Researcher: The target is an N-acetyltransferase domain-containing protein from Enterobacterales.

Its sequence is: MTQTTAAIRLRPFDLSDIEAFTVAVNDSLDTLLPWMSWAHPDYQPDEAESWIRFTHLQRALKEAEEFAIVDAQNRLLGGAGFRFAKKPGEFCALGYWVRSDAQCQGVATQAVKLLLEFGFARPDVQTIELLAVENNFASRRVAEKSGGRFIDYRYGLIVLDSGPVNAAIYHFQRPS

The starting minibinder is: MIEEELRELREKAKEYAKRNPRAKVFYDIAQELLRRPKRFGPDAFYAFYNYFSFYFKRLEKRR

Here is the predicted structure of the unmutated complex.
Amino acid sequence: MTQTTAAIRLRPFDLSDIEAFTVAVNDSLDTLLPWMSWAHPDYQPDEAESWIRFTHLQRALKEAEEFAIVDAQNRLLGGAGFRFAKKPGEFCALGYWVRSDAQCQGVATQAVKLLLEFGFARPDVQTIELLAVENNFASRRVAEKSGGRFIDYRYGLIVLDSGPVNAAIYHFQRPS
Amino acid sequence: MIEEELRELREKAKEYAKRNPRAKVFYDIAQELLRRPKRFGPDAFYAFYNYFSFYFKRLEKRR
């Protein structure tokens, strides 16, 4: 894929990202709080550090790969993650978040496409899953624009502060 | 010991996963760390413990 629309790239989080991550979360509560149970007001640098170190552990265990979404100037725009399937019948999964001030600029769609490239580079990966809260229309449009096929709703796969909700399930198939 | 504390955290994660499937990741990681305790040193435990502690605080605030 050319980089003409990808002013972004994915790289592992690093400890040098602690301050930028903390700022990004606190500047993005309006778009994160409705959908992301990990986000909260007054997010602290020590929580960002704990997250980043946890992502290094996840990578070492081959449980997940969590990437920073960055622009051409290496400024943090969000996060993009890929979780490996653990059991027969499970799918590898992807998720993302984008800073509020970087919304509606194609960042999310580019990040999802890069995660799909990452996942499908593995020859044993046939299907990748994305879950979106039923009324998170922005996330659902990103899934559709990235080539996801809507499969079904399933109650309880996503739990918000208000309780379990319907999740729209999207699948991406390995290209032939 | 670290191993005992990790078992306790695993059981907490198992209980939380009944309410939130996303919490299952903590159970799975705790299981992997316990399966190979000599391969992973204290740094792996603290990476898990510190982040799980933030996550646990958040779950305790939900009703």
């Amino acid at each position: 894929m050319t980089q003409t629309t990808a002013a972004i790239r994915l790289r592992p989080f690093d400890l040098s990202d602690i301050e930028a991550f903390t700022v990004a979360v606190n500047d993005s509560l309006d778009t994160l709080l409705p959908w992301m149970s990990w986000a909260h007001p007054d997010y602290q640098p020590d929580e960002a550090e704990s997250w980043i170190r946890f992502t290094h552990l996840q990578r070492a265990l081959k449980e997940a790969e969590e990437f920073a979404i960055v622009d051409a100037q290496n400024r943090l725009l969000g996060g993009a993650g890929f979780r490996f399937a653990k059991k027969p019948g499970e799918f590898c999964a992807l998720g993302y978040w984008v800073r509020s001030d970087a919304q509606c600029q194609g960042v999310a769609t580019q990040a999802v496409k890069l995660l799909l490239e990452f996942g499908f580079a593995r020859p044993d990966v046939q299907t990748i899953e994305l879950l979106a809260v039923e009324n998170n229309f922005a996330s659902r449009r990103v899934a559709e624009k990235s080539g996801g096929r809507f499969i079904d709703y399933r109650y309880g796969l996503i739990v918000l502060d208000s309780g379990p909700v319907n999740a729209a399930i999207y699948h991406f198939q390995r290209p032939s | 010991m670290i191993e005992e504390e990790l078992r306790e955290l695993r059981e907490k994660a198992k209980e939380y996963a009944k309410r939130n499937p996303r919490a299952k990741v903590f159970y799975d990681i705790a299981q992997e760390l316990l399966r190979r305790p000599k391969r992973f040193g204290p740094d792996a435990f603290y990476a898990f413990y510190n982040y799980f502690s933030f996550y646990f605080k958040r779950l305790e605030k939900r009703r």

Modeller: All structures and binding effects here are computed estimates that still need experimental confirmation.

Researcher: The first variant has N20Y and R58L. The binder's loop residue N20 rests against target V159, and R58, in its third helix, against target H40. How does it compare with the start?

Modeller: It is predicted to bind far worse. The binder sits differently, with L58 against target D46 and Y20 lacking a steady partner. Leucine may be a poor fit beside that acid, but the substitutions cannot be judged separately. The start remains the baseline.

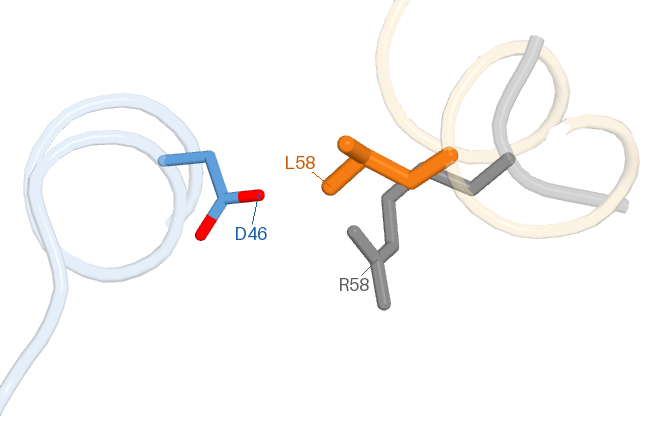
R58L near target D46, with the old binder laid onto the new pose, the old side chain gray, the new one orange and target residues blue. In every panel, a dashed line is a polar contact in that particular model; some don't hold up in repeat predictions, and the text doesn't count them.

Researcher: Next come N20V, at the same V159 contact, and F26K. F26, in the binder's second helix, lies against target F54. How does binding shift, if at all?

Modeller: It shifts far downward in the prediction, and the binder has no reliable placement. Replacing an aromatic partner for the target's ring with a charged lysine is a plausible cause, though valine may contribute.

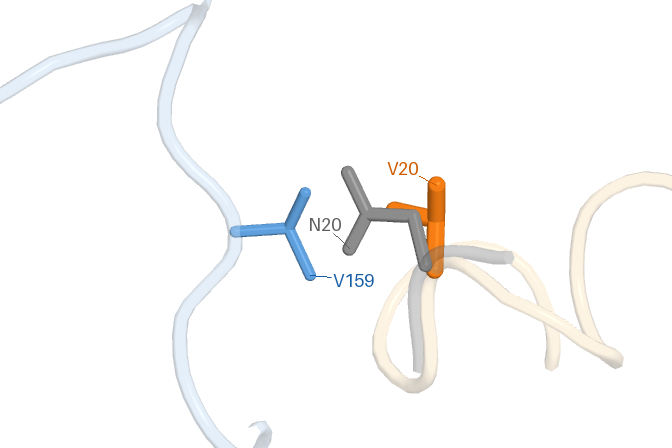
N20V shown with target V159.

Researcher: Rate K24Q with F26Y. Binder K24 sits near a like charge, target K87, and F26 meets the target's F54.

Modeller: Very harmful, most likely. Q24 only grazes K87, and Y26 still meets target F54. Removing a repulsion would normally help, so the contacts don't explain this.

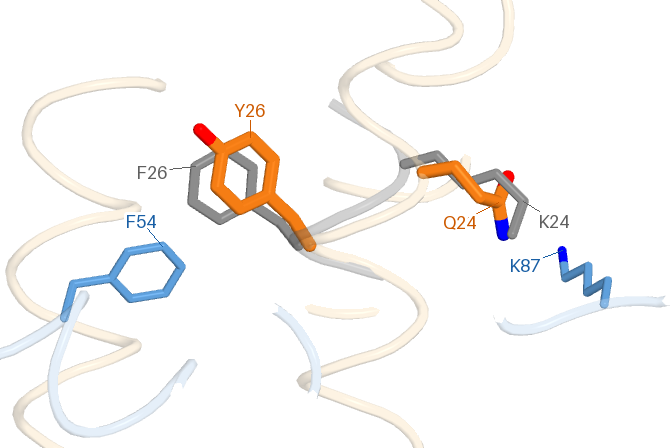
F26Y and K24Q with target F54 and K87.

Researcher: In the binder's first helix, R19 just brushes target V159, while its own F54, in the third, lies along target D46, E47 and S50. Following R19Y and F54L, how does it compare?

Modeller: It is expected to bind far worse, with no dependable pose. Leucine may cover that stretch of target helix less well than a flat ring, although R19Y is untested alone.

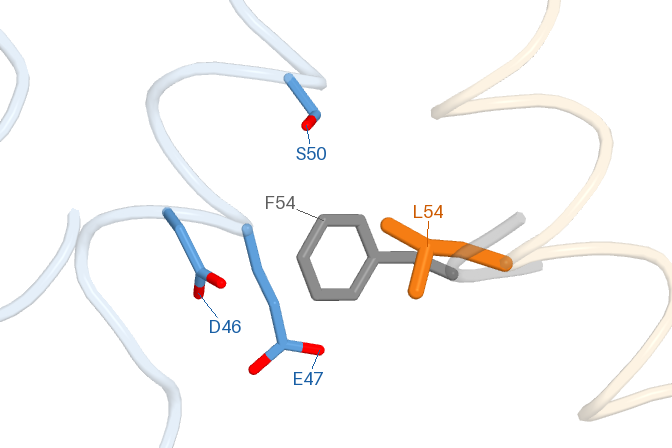
Binder F54L with target D46, E47 and S50.

Researcher: Does binding shift with V25R and F54E? Binder V25, in the second helix, touches target E63, and position 54 faces D46, E47 and S50.

Modeller: The computed shift is steeply downward. R25 forms a salt bridge with E63 but presses against the like-charged target R83, and E54 hydrogen-bonds to S50. Binder P21, D28 and F48 gain contacts with target L157, K87 and F54, respectively. However, binder I29 and L33 lose target L61, and A47 loses target L57. Weaker hydrophobic packing and another acid near D46 and E47 may outweigh the gains.

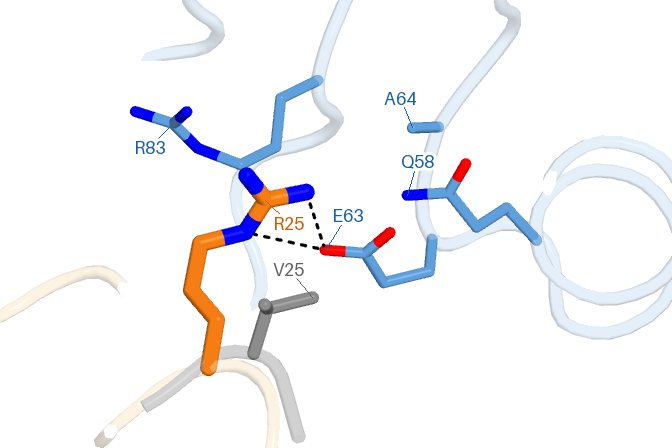
V25R with target Q58, E63, A64 and R83.

Researcher: Rate F48V with F54R, both in the third helix. Binder F48 skims target F54 and L57, and binder F54 covers D46, E47 and S50.

Modeller: Strongly harmful, by the prediction, and the placement is uncertain. Arginine might seem suited to those acids, but charge apparently cannot make up for losing both rings.

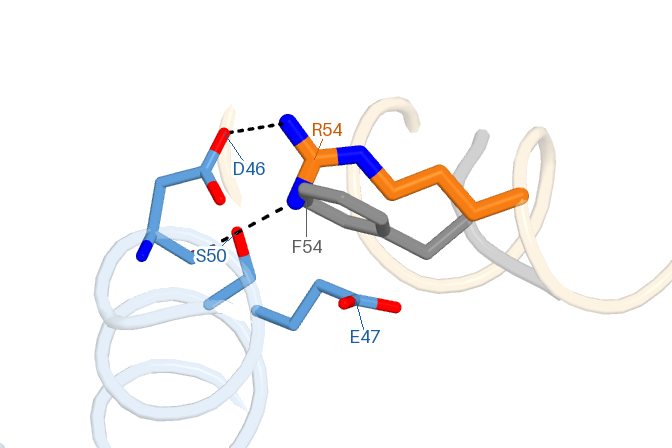
Binder F54R with target D46, E47 and S50.

Researcher: Binder R22, in the second helix, lightly touches target L157 and I158, and loop residue R36 has no lasting contact. How does R22S with R36N compare?

Modeller: It is predicted to bind better, and becomes the baseline. Neither new residue holds a steady contact, but binder P21 now rests against L157. A smaller neighbour may let proline approach that hydrophobic loop, though the credit belongs to the pair.

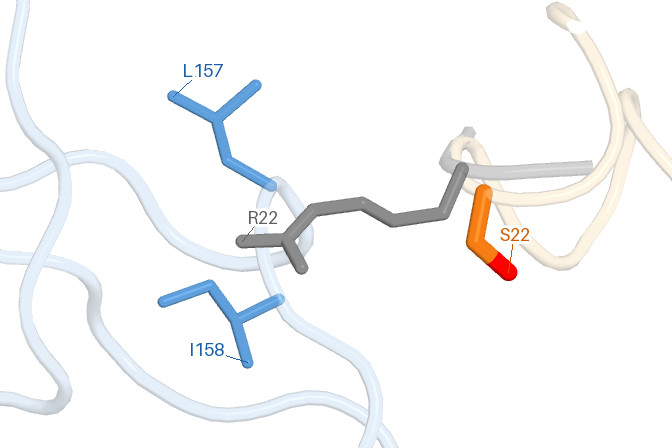
R22S with target L157 and I158.

Researcher: On that baseline, how does binding shift with Y51V and F54Y? Binder Y51, in the third helix, lies against target S50, W51 and F54, and binder F54 against D46, E47 and S50.

Modeller: It drops sharply in the model, leaving no trustworthy pose. Valine is probably too short to reach the target's aromatic rings, and the added hydroxyl at 54 may also matter.

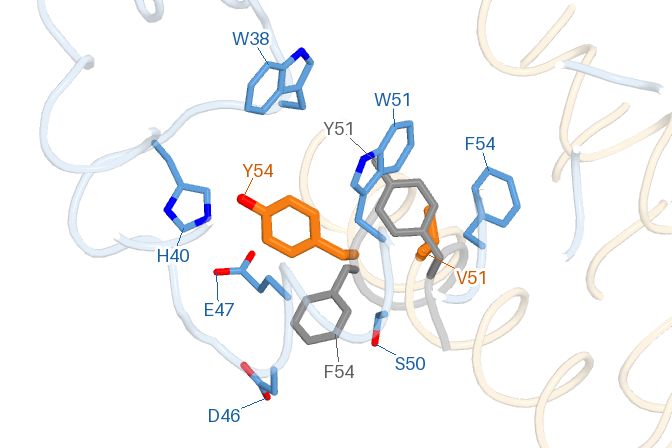
Binder Y51V and F54Y with target residues including E47, S50, W51 and F54.

Researcher: Rate V25A with R58Y. Binder V25 touches target E63, and in this baseline R58 meets target H40 and forms a salt bridge with target E47.

Modeller: Harmful, most likely. A25 has no steady contact, while Y58 lies against target W38 and H40 without the salt bridge. The ring's packing seems not to repay those losses.

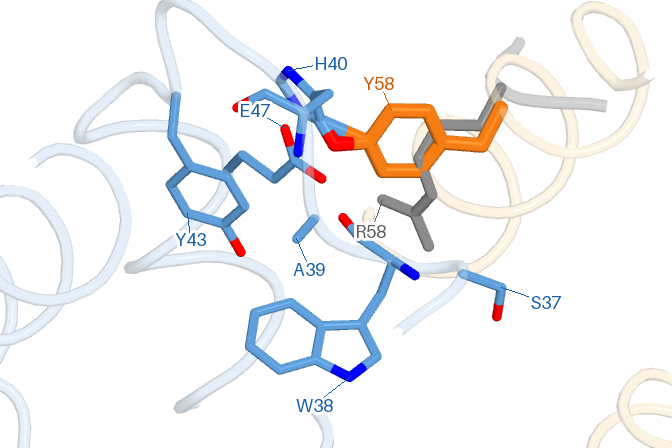
R58Y with target residues including W38, H40 and E47.

Researcher: Binder I29, in the second helix, contacts target F54, L61 and E63. R62, ending the third, hydrogen-bonds to the backbone of target S37 and forms a salt bridge with target D161. Following I29Y and R62N, how does it compare?

Modeller: It is predicted to bind far worse. Y29 keeps those neighbours and hydrogen-bonds to target Q58, and binder Y51 gains a backbone hydrogen bond with target S50. N62 retains only a hydrogen bond to D161. The short, neutral side chain may be costly there, or tyrosine too bulky at 29.

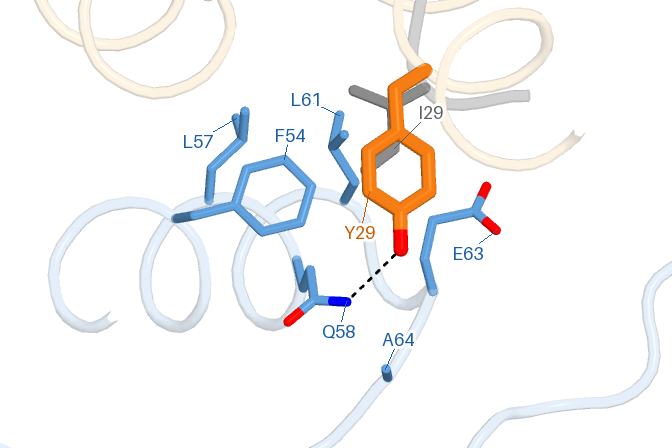
I29Y with target residues including F54, Q58, L61 and E63.

Researcher: What shift comes with Y51L and F54L? The original rings span the target helix from D46 to F54, both touching S50.

Modeller: A large downward one is predicted, with no well-defined pose. Leucines are hydrophobic too, which suggests that the rings' size and shape matter.

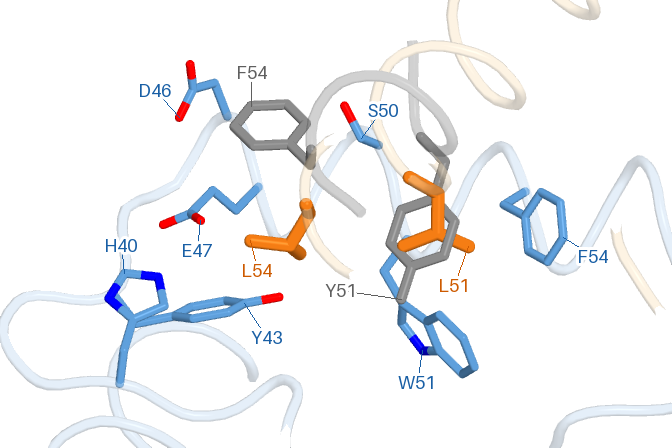
Binder Y51L and F54L with target residues including D46, S50, W51 and F54.

Researcher: Rate I29F with R62K. I29 sits among target F54, L61 and E63, and R62 links target S37 and D161.

Modeller: Very harmful, most likely, and the binder cannot be placed with confidence. Lysine keeps the charge, so I suspect the larger ring crowds position 29.

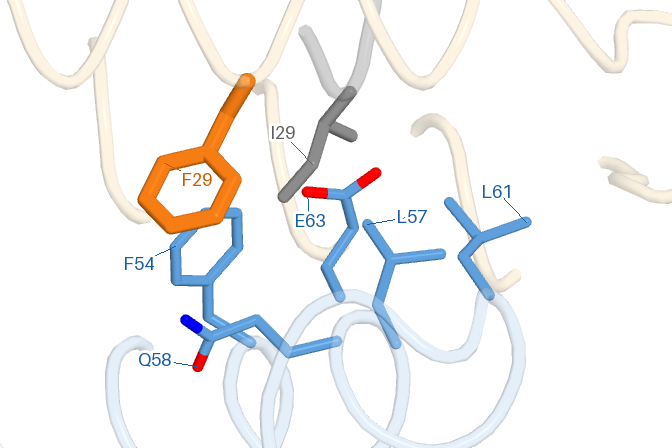
I29F with target F54, L57, Q58, L61 and E63.

Researcher: How does N20F with F48S compare? Binder N20 meets target V159, and F48 only skims target F54 and L57.

Modeller: Its predicted binding is far worse. F20 keeps V159 and S48 touches target F54, but binder A47 loses L57. F48 may support the binder's own helix packing, though these contacts leave the cause open.

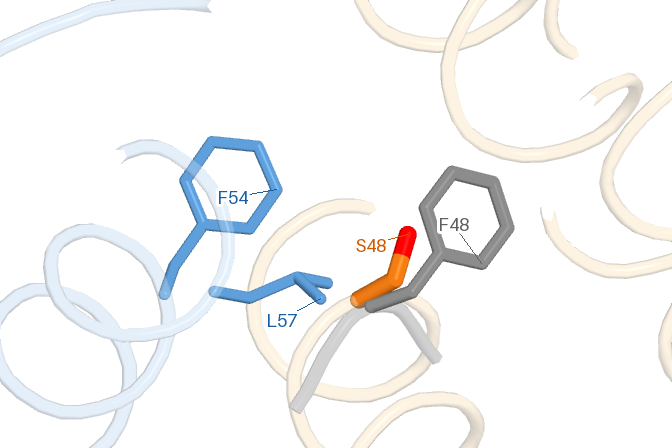
F48S with target F54 and L57.

Researcher: And how does binding shift with Y51F and F54D? Binder Y51 meets target S50, W51 and F54, and position 54 faces D46, E47 and S50.

Modeller: Far downward, as modelled, with no convincing placement. Aspartate removes a ring and would put negative charge beside the target's acids. That seems the likelier problem, but Y51F is not cleared.

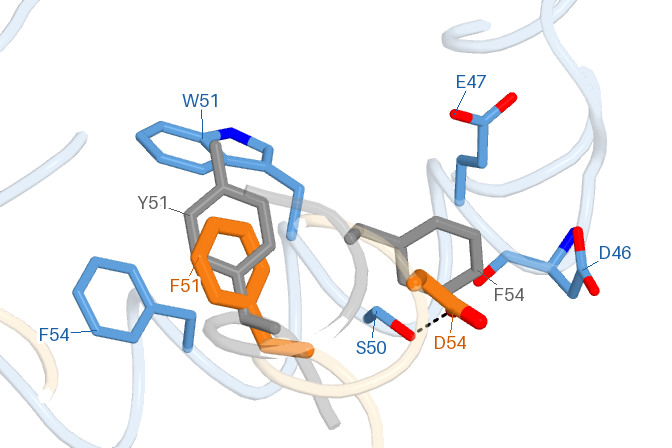
Binder Y51F and F54D with target D46, E47, S50, W51 and F54.

Researcher: Rate F54S with R62K. Binder F54 covers target D46, E47 and S50, and R62 holds target S37 and D161.

Modeller: Harmful, according to the prediction, though less so than the other variants at 54. K62 preserves both the hydrogen bond and the salt bridge, whereas S54 scarcely reaches E47. That points to the missing ring, and strengthens the earlier suspicion of I29F.

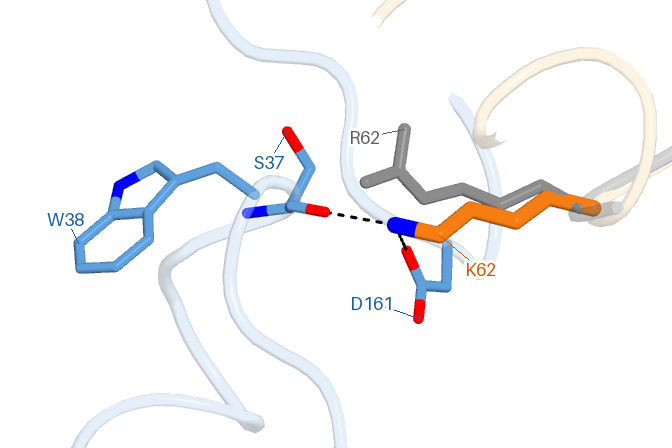
R62K with target S37, W38 and D161.

Researcher: Binder loop residues N20 and F40 rest against target V159 and L61, respectively. Following N20Y and F40Y, how does it compare?

Modeller: It is predicted to bind better, and becomes the baseline. Both tyrosines keep those partners, while binder E32 loses its packing against L61. Rings with polar tips may suit these edges, but the contacts don't explain the gain. N20Y also appeared in the unfavorable first variant, so its effect may depend on the accompanying substitutions.

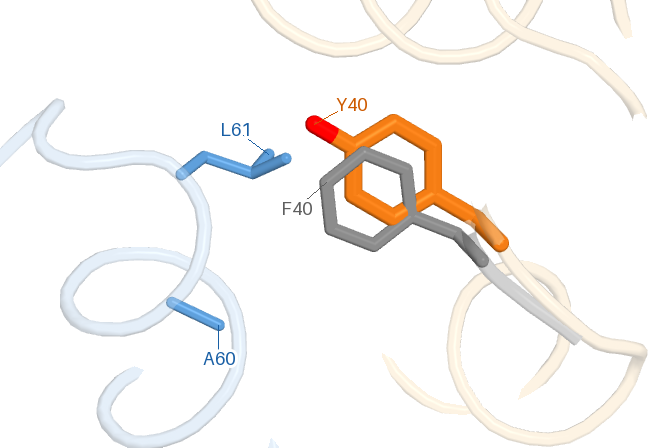
F40Y with target A60 and L61.

Researcher: Does binding shift with D28N and E32S, in the second helix? Binder D28 has no steady partner, and E32 now just grazes target L61.

Modeller: It is expected to stay about the same, so the baseline stands. N28 brushes target E63 and K86, and S32 meets L61 and hydrogen-bonds to E63. Binder I29 gains target L57, and K24 is no longer close to target K87. These favorable-looking changes bring no clear benefit.

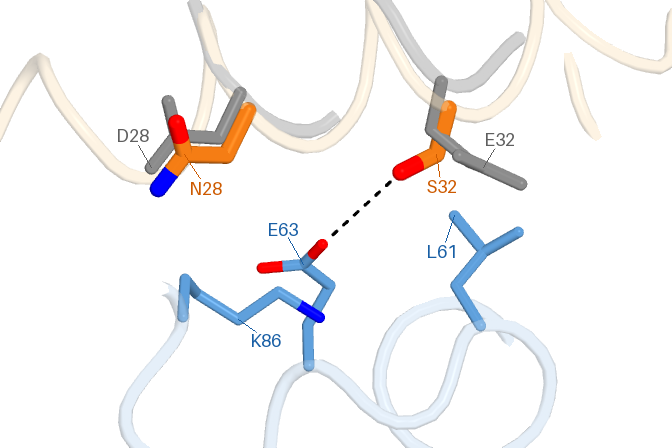
E32S and D28N with target L61, E63 and K86.

Researcher: Which design is best overall?

Modeller: The one carrying R22S, R36N, N20Y and F40Y. It is predicted to bind far better than the start, with a confidently modelled interface.

Its sequence is: MIEEELRELREKAKEYAKRYPSAKVFYDIAQELLRNPKRYGPDAFYAFYNYFSFYFKRLEKRR

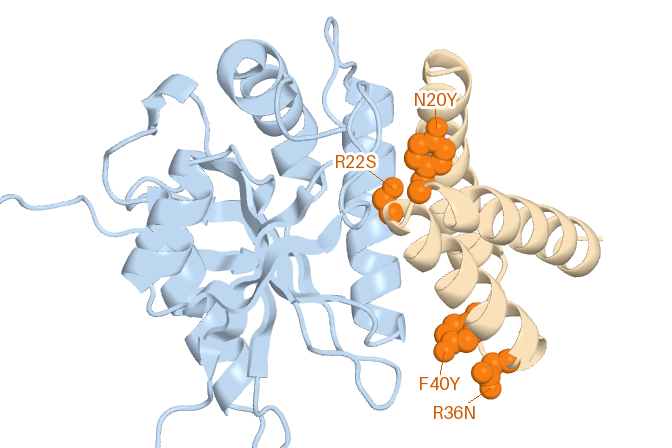
The final complex, with the target pale blue, the binder pale orange and side chains that differ from the start as orange spheres.

Researcher: What does this target want from a binder?

Modeller: The predictions favor hydrophobic coverage of its helix from D46 to L61. Binder F26 and Y51 supply rings against target F54, with Y51 also meeting W51, and the binder's F54 lies along D46, E47 and S50. Branched I29 and small A47 fit against target L61 and L57, while binder V25 meets target E63 and R83.

Around that core, they favor long, positive side chains: binder R58 for target E47 and W38, and R62 for target S37 and D161, where lysine makes the same contacts. At the edges, binder Y20, P21 and Y40 meet target V159, L157 and L61, with small polar residues at binder positions 22 and 36.

The substitutions all came in pairs, so individual preferences remain inferences. Still, the predictions argue against replacing the binder's F26, F48, Y51 or F54, putting a ring at 29, removing the positive charges at 58 and 62, or trading hydrophobic packing for new polar contacts.